Biochemist: The target is the pyruvate dehydrogenase complex repressor from Gammaproteobacteria, and the binder is a nanobody.

Target sequence: MAYSKIRQPKLSDVIEQQLEFLILEGTLRPGEKLPPERELAKQFDVSRPSLREAIQRLEAKGLLLRRQGGGTFVQSSLWQSFSDPAGGAALRPS

Starting nanobody: QVQLQESGGGLVQPGGSLRLSCTASESISRFMLMGWYRQISGKERELVARIWPNGEYTDYSDSVKGRFTITRDNTKNTVYLQMNSLKRGDTAVYYCNAARITSGPVEEIWGQGTQVTVSS

A model of the two together, with the target as the first chain:
Amino acid sequence: MAYSKIRQPKLSDVIEQQLEFLILEGTLRPGEKLPPERELAKQFDVSRPSLREAIQRLEAKGLLLRRQGGGTFVQSSLWQSFSDPAGGAALRPS
Amino acid sequence: QVQLQESGGGLVQPGGSLRLSCTASESISRFMLMGWYRQISGKERELVARIWPNGEYTDYSDSVKGRFTITRDNTKNTVYLQMNSLKRGDTAVYYCNAARITSGPVEEIWGQGTQVTVSS
Repeated sequence: MAYSKIRQPKLSDVIEQQLEFLILEGTLRPGEKLPPERELAKQFDVSRPSLREAIQRLEAKGLLLRRQGGGTFVQSSLWQSFSDPAGGAALRPS
Repeated sequence: QVQLQESGGGLVQPGGSLRLSCTASESISRFMLMGWYRQISGKERELVARIWPNGEYTDYSDSVKGRFTITRDNTKNTVYLQMNSLKRGDTAVYYCNAARITSGPVEEIWGQGTQVTVSS
């Protein structure tokens, strides 16, 4: 217990894990547009670089898609690639 | 339209405990960050504690670390603040706060506040 309190995760890791949680459980739906990065950073009281790093990692995982000048969207490809390497119908935990 | 209802405030002696509750009028599953702020008389509103969606990550102000614990129960649409070892300096109006993610702007919601008084 005491040892866990002297380590803190990086803020970008926390943001990434929490957004991933919302995407994978279906709270943030495929195709949904996230708020502008500036507003999201303000509401979470985090630096824009930390938020941007988290978004970039989620984009690299195929969970988000950033469009030039058009915002950030939850990727609709969740049904195909991440949980079914055989290429069949994807099964996802709820 | 979404409302946050605080409860559990009151008068307590130094060293005592209180548990604050904040219940939302709808599901909190889309609330990214929820937490408690307080306003000590004559000062600006300050962060007390906040909790992330899956409940594993929490953040506390230095003045309350080790004494206050925030928890989140999505099934009851409620966030709790357990306040132990209360001090006179904890006397304040405590406000629940949440940010709901929408497809547009982030929607920020505040409760009306609940008074906590720690008296000698």

Where is the site?

Structural biologist: It spans target helices carrying L11, V14, Q18, L22, L40 and F44, plus nearby loops. Numbering runs sequentially along each chain, without an antibody scheme. Every structure and effect here comes from computational prediction of the interface, not from measurement.

Biochemist: The best design so far is our reference. Its L33, in CDR1, rests against target F44. Should I expect L33M to leave binding intact, or change it?

Structural biologist: Leave it intact, by prediction, so leucine stays. Methionine also meets F44, and probably offers a similar hydrophobic surface.

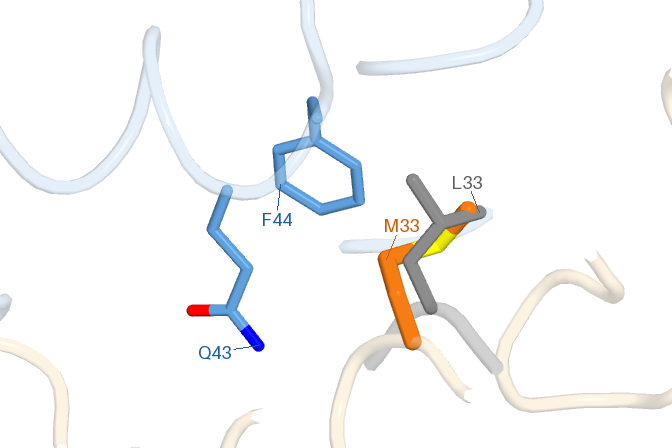
Binder L33M near target Q43 and F44, with the old side chain gray, the new one orange and target residues blue. In every panel, a dashed line is a polar contact in that particular model; a bond that most other predictions lack is treated as absent in the text.

Biochemist: R50, in CDR2, forms a salt bridge with target D45. What would you anticipate from R50Y?

Structural biologist: A steep predicted decline, with no reliable pose. Tyrosine removes the positive charge, and its rigid ring may fit poorly here.

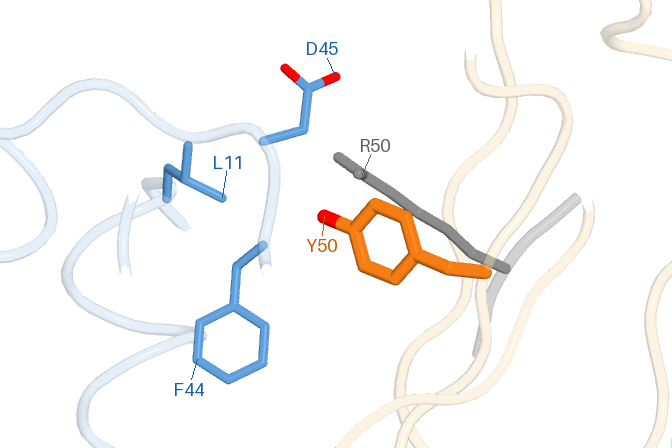
Binder R50Y near target L11, F44 and D45.

Biochemist: R30, in CDR1, hydrogen-bonds to the backbone of target T27 and pairs with target E32. Is R30S+R50Y predicted to bind more weakly than the reference, or more strongly?

Structural biologist: Much more weakly, by prediction, and again without a dependable pose. R50Y does that alone, so we learn little about R30S.

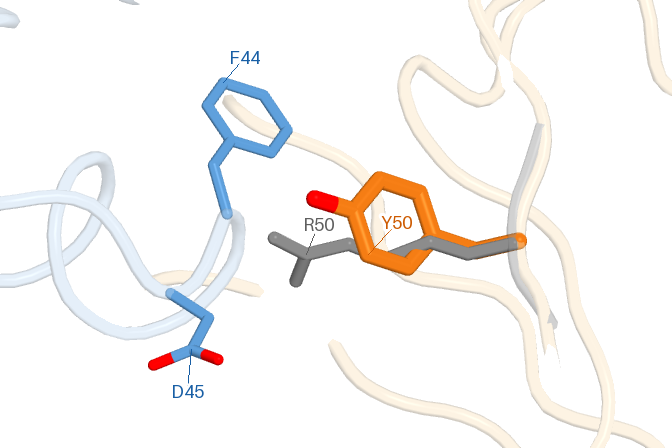
Binder R50Y overlaid on the reference pose, near target F44 and D45.

Biochemist: P105, in CDR3, only grazes target E39. Should I expect P105R to change binding?

Structural biologist: Yes, for the better in the prediction, and this becomes the reference. Arginine lies against E39 and forms a salt bridge, which plausibly explains the gain. Binder R50 loses its bridge to target D45, so that pairing appears dispensable.

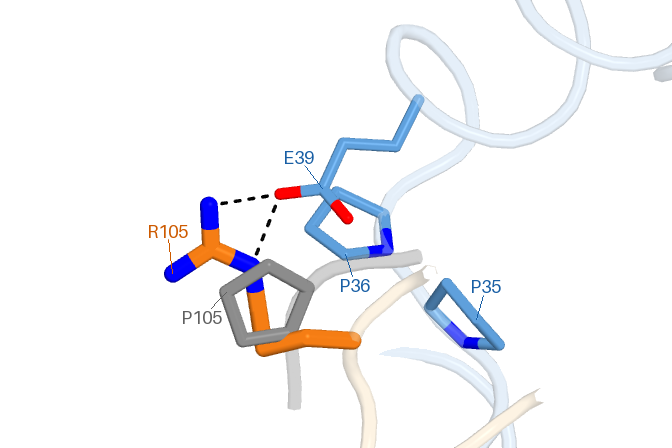
Binder P105R near target P35, P36 and E39.

Biochemist: S103, also in CDR3, has no consistent target contact. What do you anticipate from S103R?

Structural biologist: A predicted improvement, which we carry forward. Arginine only brushes target E32, but the pose shifts. Binder F31 gains a backbone hydrogen bond to target Q18, and binder M32 reaches Q18 and L19, while R30 loses its hold on target T27. The benefit may come from this repositioning.

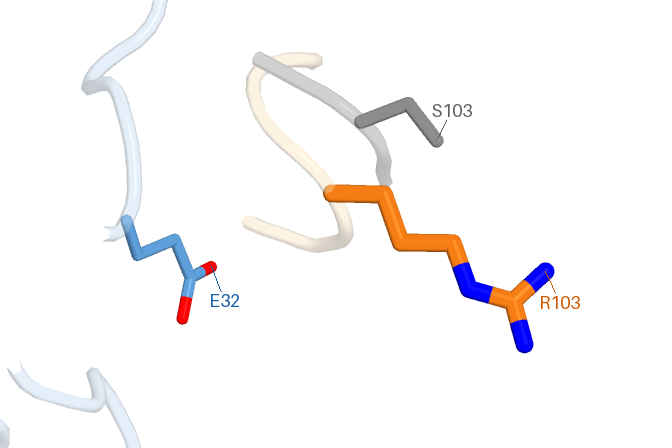
Binder S103R near target E32.

Biochemist: Y57, in CDR2, covers target Q8, L11 and V14. In CDR3, I101 sits against target L28, P35 and L40, and E108 skims target Q43. Is predicted binding weaker or stronger with Y57H+I101V+E108D?

Structural biologist: Far weaker, by prediction, with no trustworthy pose. Shrinking residues 57 and 101 could leave hydrophobic patches poorly covered, though no single mutation can be blamed.

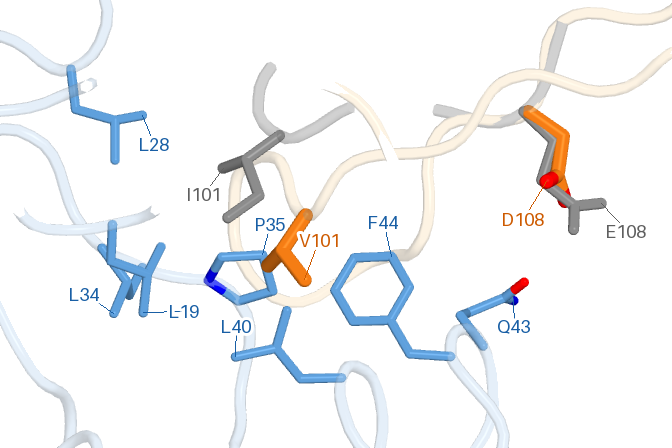
Binder I101V and E108D overlaid on the reference pose, near target L28, P35, L40 and Q43.

Biochemist: V106, in CDR3, contacts target P35, Q43 and F44, with a backbone hydrogen bond to E39. Is V106I expected to leave binding intact?

Structural biologist: The prediction changes for the worse. Isoleucine adds contact with target E39 and L40 but loses F44 and the hydrogen bond, while binder W52 loses target L11. In this background, the extra bulk may unsettle neighboring contacts.

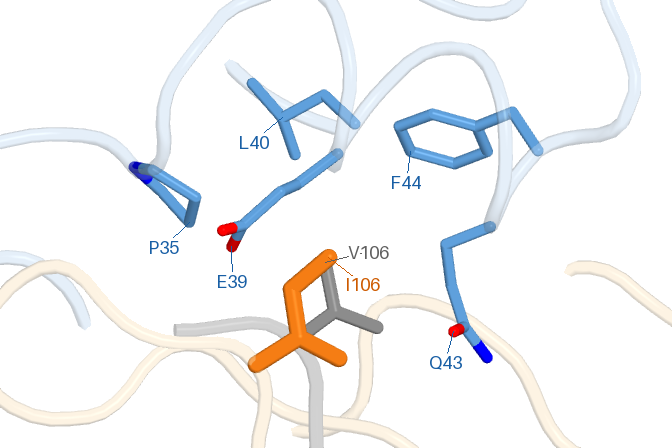
Binder V106I near target P35, E39, L40, Q43 and F44.

Biochemist: P53, in CDR2, leans on target Q18. What outcome do you anticipate for P53T?

Structural biologist: Essentially no predicted change, so the reference stands. Threonine hydrogen-bonds to Q18, perhaps an even trade for proline's packing and rigidity.

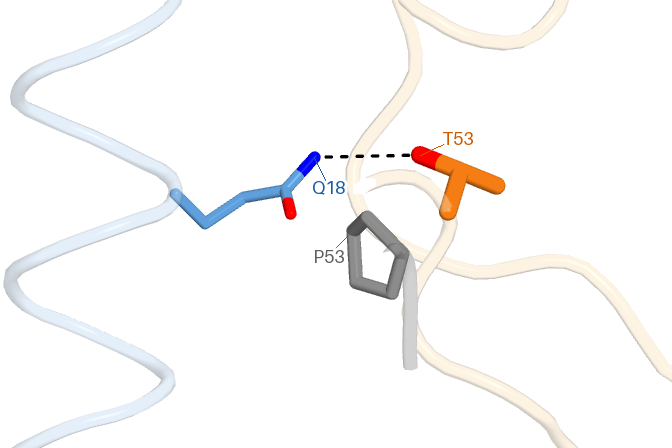
Binder P53T near target Q18.

Biochemist: Take those same contacts at P53 and V106, plus E108 at the edge of target Q43. Would P53T+V106I+E108N give weaker or stronger predicted binding?

Structural biologist: Stronger, as modelled, and all three mutations enter the reference. T53 bonds to target Q18, and I106 now reaches L40 while keeping F44. N108 still only skims Q43, and binder R103 gains a backbone hydrogen bond to target E32. Removing a negative charge near an acidic surface may help, but E108N is not tested alone. Evidently a mutation's effect can depend on its companions.

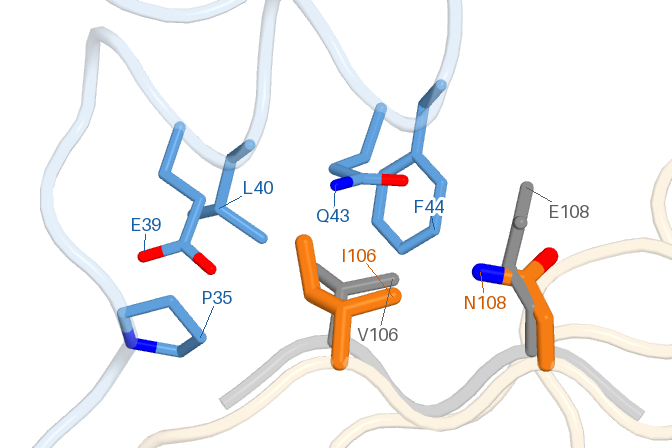
Binder V106I and E108N near target P35, E39, L40, Q43 and F44.

Biochemist: M32, in CDR1, touches target Q18, L19, L22 and F44, while G55, in CDR2, lies just within reach of V14 and Q18. Should I expect M32V+G55S to change binding?

Structural biologist: Yes, for the better in the model, giving a new reference. Valine retains only F44, serine remains peripheral, and binder R50 and T58 lose hydrogen bonds to the target. The contacts don't explain this gain, and neither mutation can take sole credit.

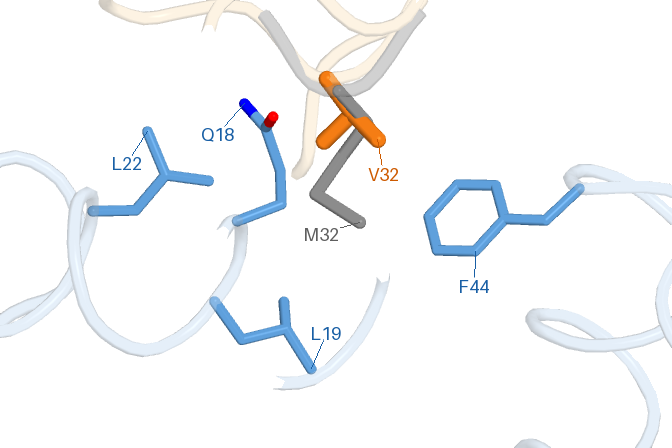
Binder M32V near target Q18, L19, L22 and F44.

Biochemist: F31, in CDR1, makes a backbone hydrogen bond to target Q18, and I101 nestles among target L28, P35, L40 and F44. What do you anticipate from F31K+I101L?

Structural biologist: A large predicted decline. K31 loses the bond, and L101 keeps only L28 and P35. Leucine's different branching may fit the hollow poorly, or lysine may disturb CDR1.

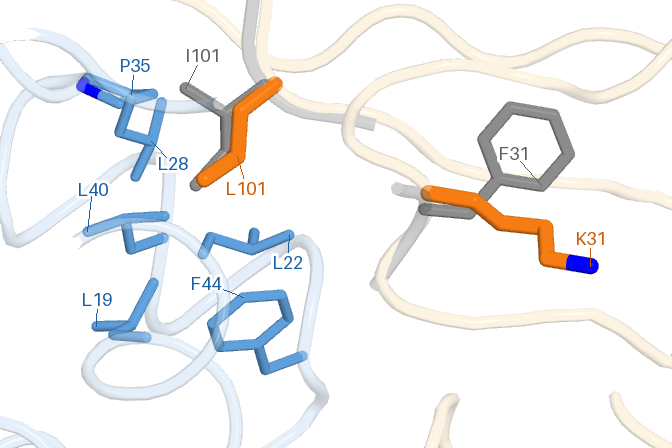
Binder F31K and I101L near target L22, L28, P35, L40 and F44.

Biochemist: R30 now only brushes target L22, E25 and T27. E56, in CDR2, has no stable contact, and Y57 spans target Q8, P9, L11 and V14. Is computed binding weaker or stronger with R30S+E56A+Y57A?

Structural biologist: Weaker, in the prediction. A57 keeps only V14, and binder W52 loses target L11. Removing the ring is the likeliest cause, since the other positions have little contact to lose.

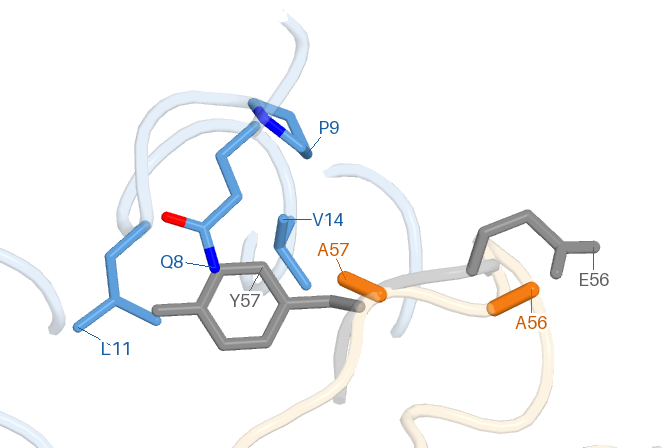
Binder E56A and Y57A near target Q8, P9, L11 and V14.

Biochemist: V32 and L33 both meet target F44. N54, in CDR2, lies against target Q18 and F21, its backbone bonding to Q18. Is V32I+L33I+N54A expected to leave binding intact?

Structural biologist: It is predicted to be much worse. Yet all three positions keep those contacts, and I32 adds Q18. Binder W52 loses target L11, but the contacts hardly account for so large a drop.

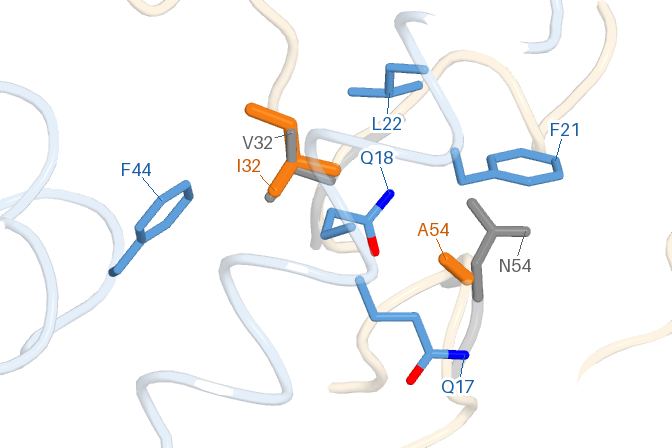
Binder V32I and N54A near target Q18, F21, L22 and F44.

Biochemist: S29, in CDR1, rests on target F21, with Y57 over the L11 patch and I101 in the hollow by L40. What about S29G+Y57A+I101K?

Structural biologist: A severe predicted decline, and no pose is convincing. Burying lysine's charge among hydrophobic residues is probably costly, though the missing ring and more flexible CDR1 could contribute.

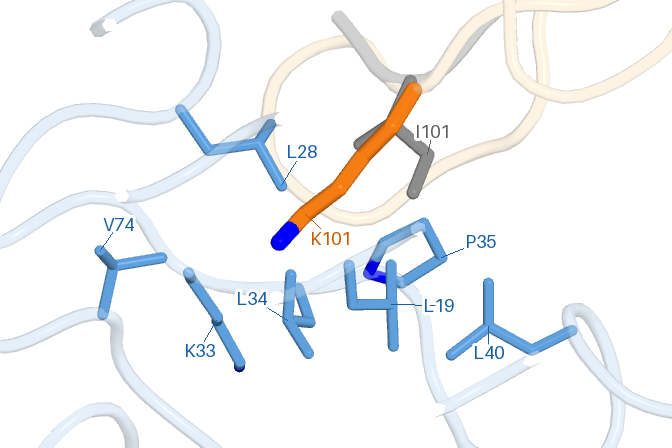
Binder I101K overlaid on the reference pose, near target L28, P35 and L40.

Biochemist: Beside Y57, with its hold on target Q8, P9, L11 and V14, T58 makes no lasting contact. Is Y57N+T58Y predicted to bind more weakly or more strongly?

Structural biologist: More weakly, the model suggests. N57 retains only V14, Y58 finds no steady partner, and binder W52 again loses target L11. A ring next door apparently cannot substitute for Y57, which may also help position W52.

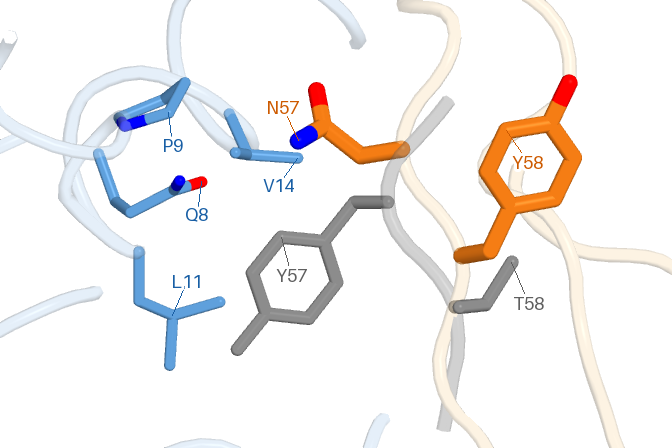
Binder Y57N and T58Y near target Q8, P9, L11 and V14.

Biochemist: F31 bonds through its backbone to target Q18, L33 contacts target F44, and T102, in CDR3, grazes target E32. Should I expect F31M+L33G+T102S to change binding?

Structural biologist: Yes, sharply for the worse in the prediction. M31 loses the bond, G33 loses F44, and S102 has no regular contact. Binder W52 and I106 also lose target L11 and L40, respectively. Glycine may leave a gap beside F44, although replacing F31 could matter too.

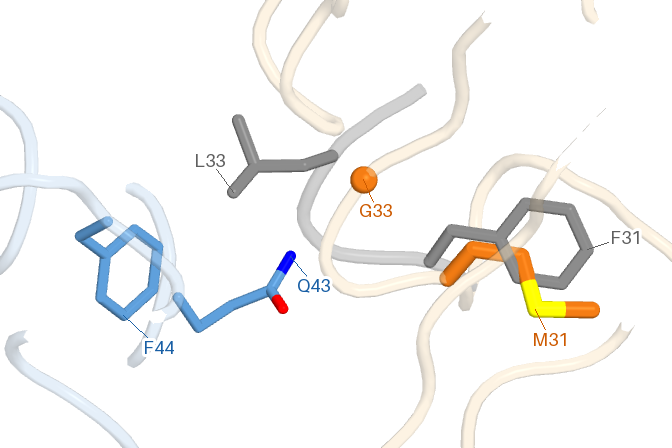
Binder F31M and L33G near target Q43 and F44.

Biochemist: With L33 against target F44 and E56 making no steady contact, what do you anticipate from L33I+E56D?

Structural biologist: Essentially no predicted change, so the reference stays. Isoleucine preserves the F44 contact, and aspartate just reaches target Q8. This tolerance suggests that the earlier V32I+L33I+N54A loss owes more to V32I, N54A or the combination.

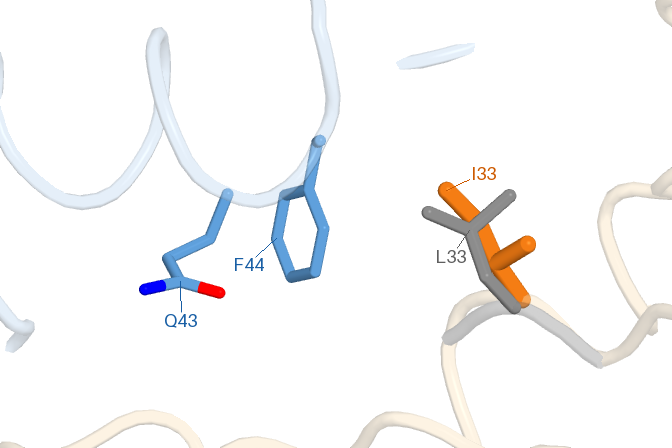
Binder L33I near target Q43 and F44.

Biochemist: Which design comes out best overall?

Structural biologist: The one carrying M32V+P53T+G55S+S103R+P105R+V106I+E108N. Its interface is confidently modelled, and its predicted binding is far better than the starting nanobody's.

Final sequence: QVQLQESGGGLVQPGGSLRLSCTASESISRFVLMGWYRQISGKERELVARIWTNSEYTDYSDSVKGRFTITRDNTKNTVYLQMNSLKRGDTAVYYCNAARITRGRIENIWGQGTQVTVSS

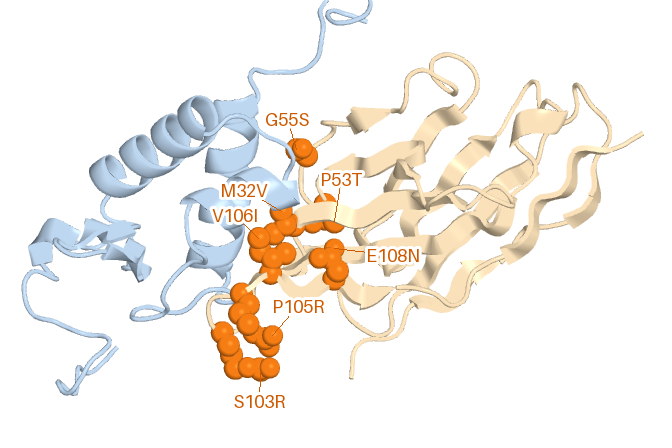
The final complex, with the target pale blue, the binder pale orange and side chains that differ from the start as orange spheres.

Biochemist: So what does this target want from a binder?

Structural biologist: The predictions favor hydrophobic coverage of two neighboring patches. Binder aromatics W52 and Y57 cover the one around target L11 and V14, with W52 extending to F44. Binder I101 and I106 fill the one around target P35, L40 and F44, although I106 is favored only alongside P53T+E108N. Binder V32 and L33 also meet F44, and position 33 accepts leucine, methionine or isoleucine.

Target Q18 is the polar anchor, hydrogen-bonding to binder T53 and the backbones of F31 and N54. Arginines at binder positions 103 and 105, near target E32 and E39, each improve the prediction, though neither is a firm contact in the final model.

The predictions argue against tyrosine at binder position 50. With less certainty, because those mutations come in groups, they also disfavor shrinking Y57, replacing F31 or I101, and stripping the side chain from position 33.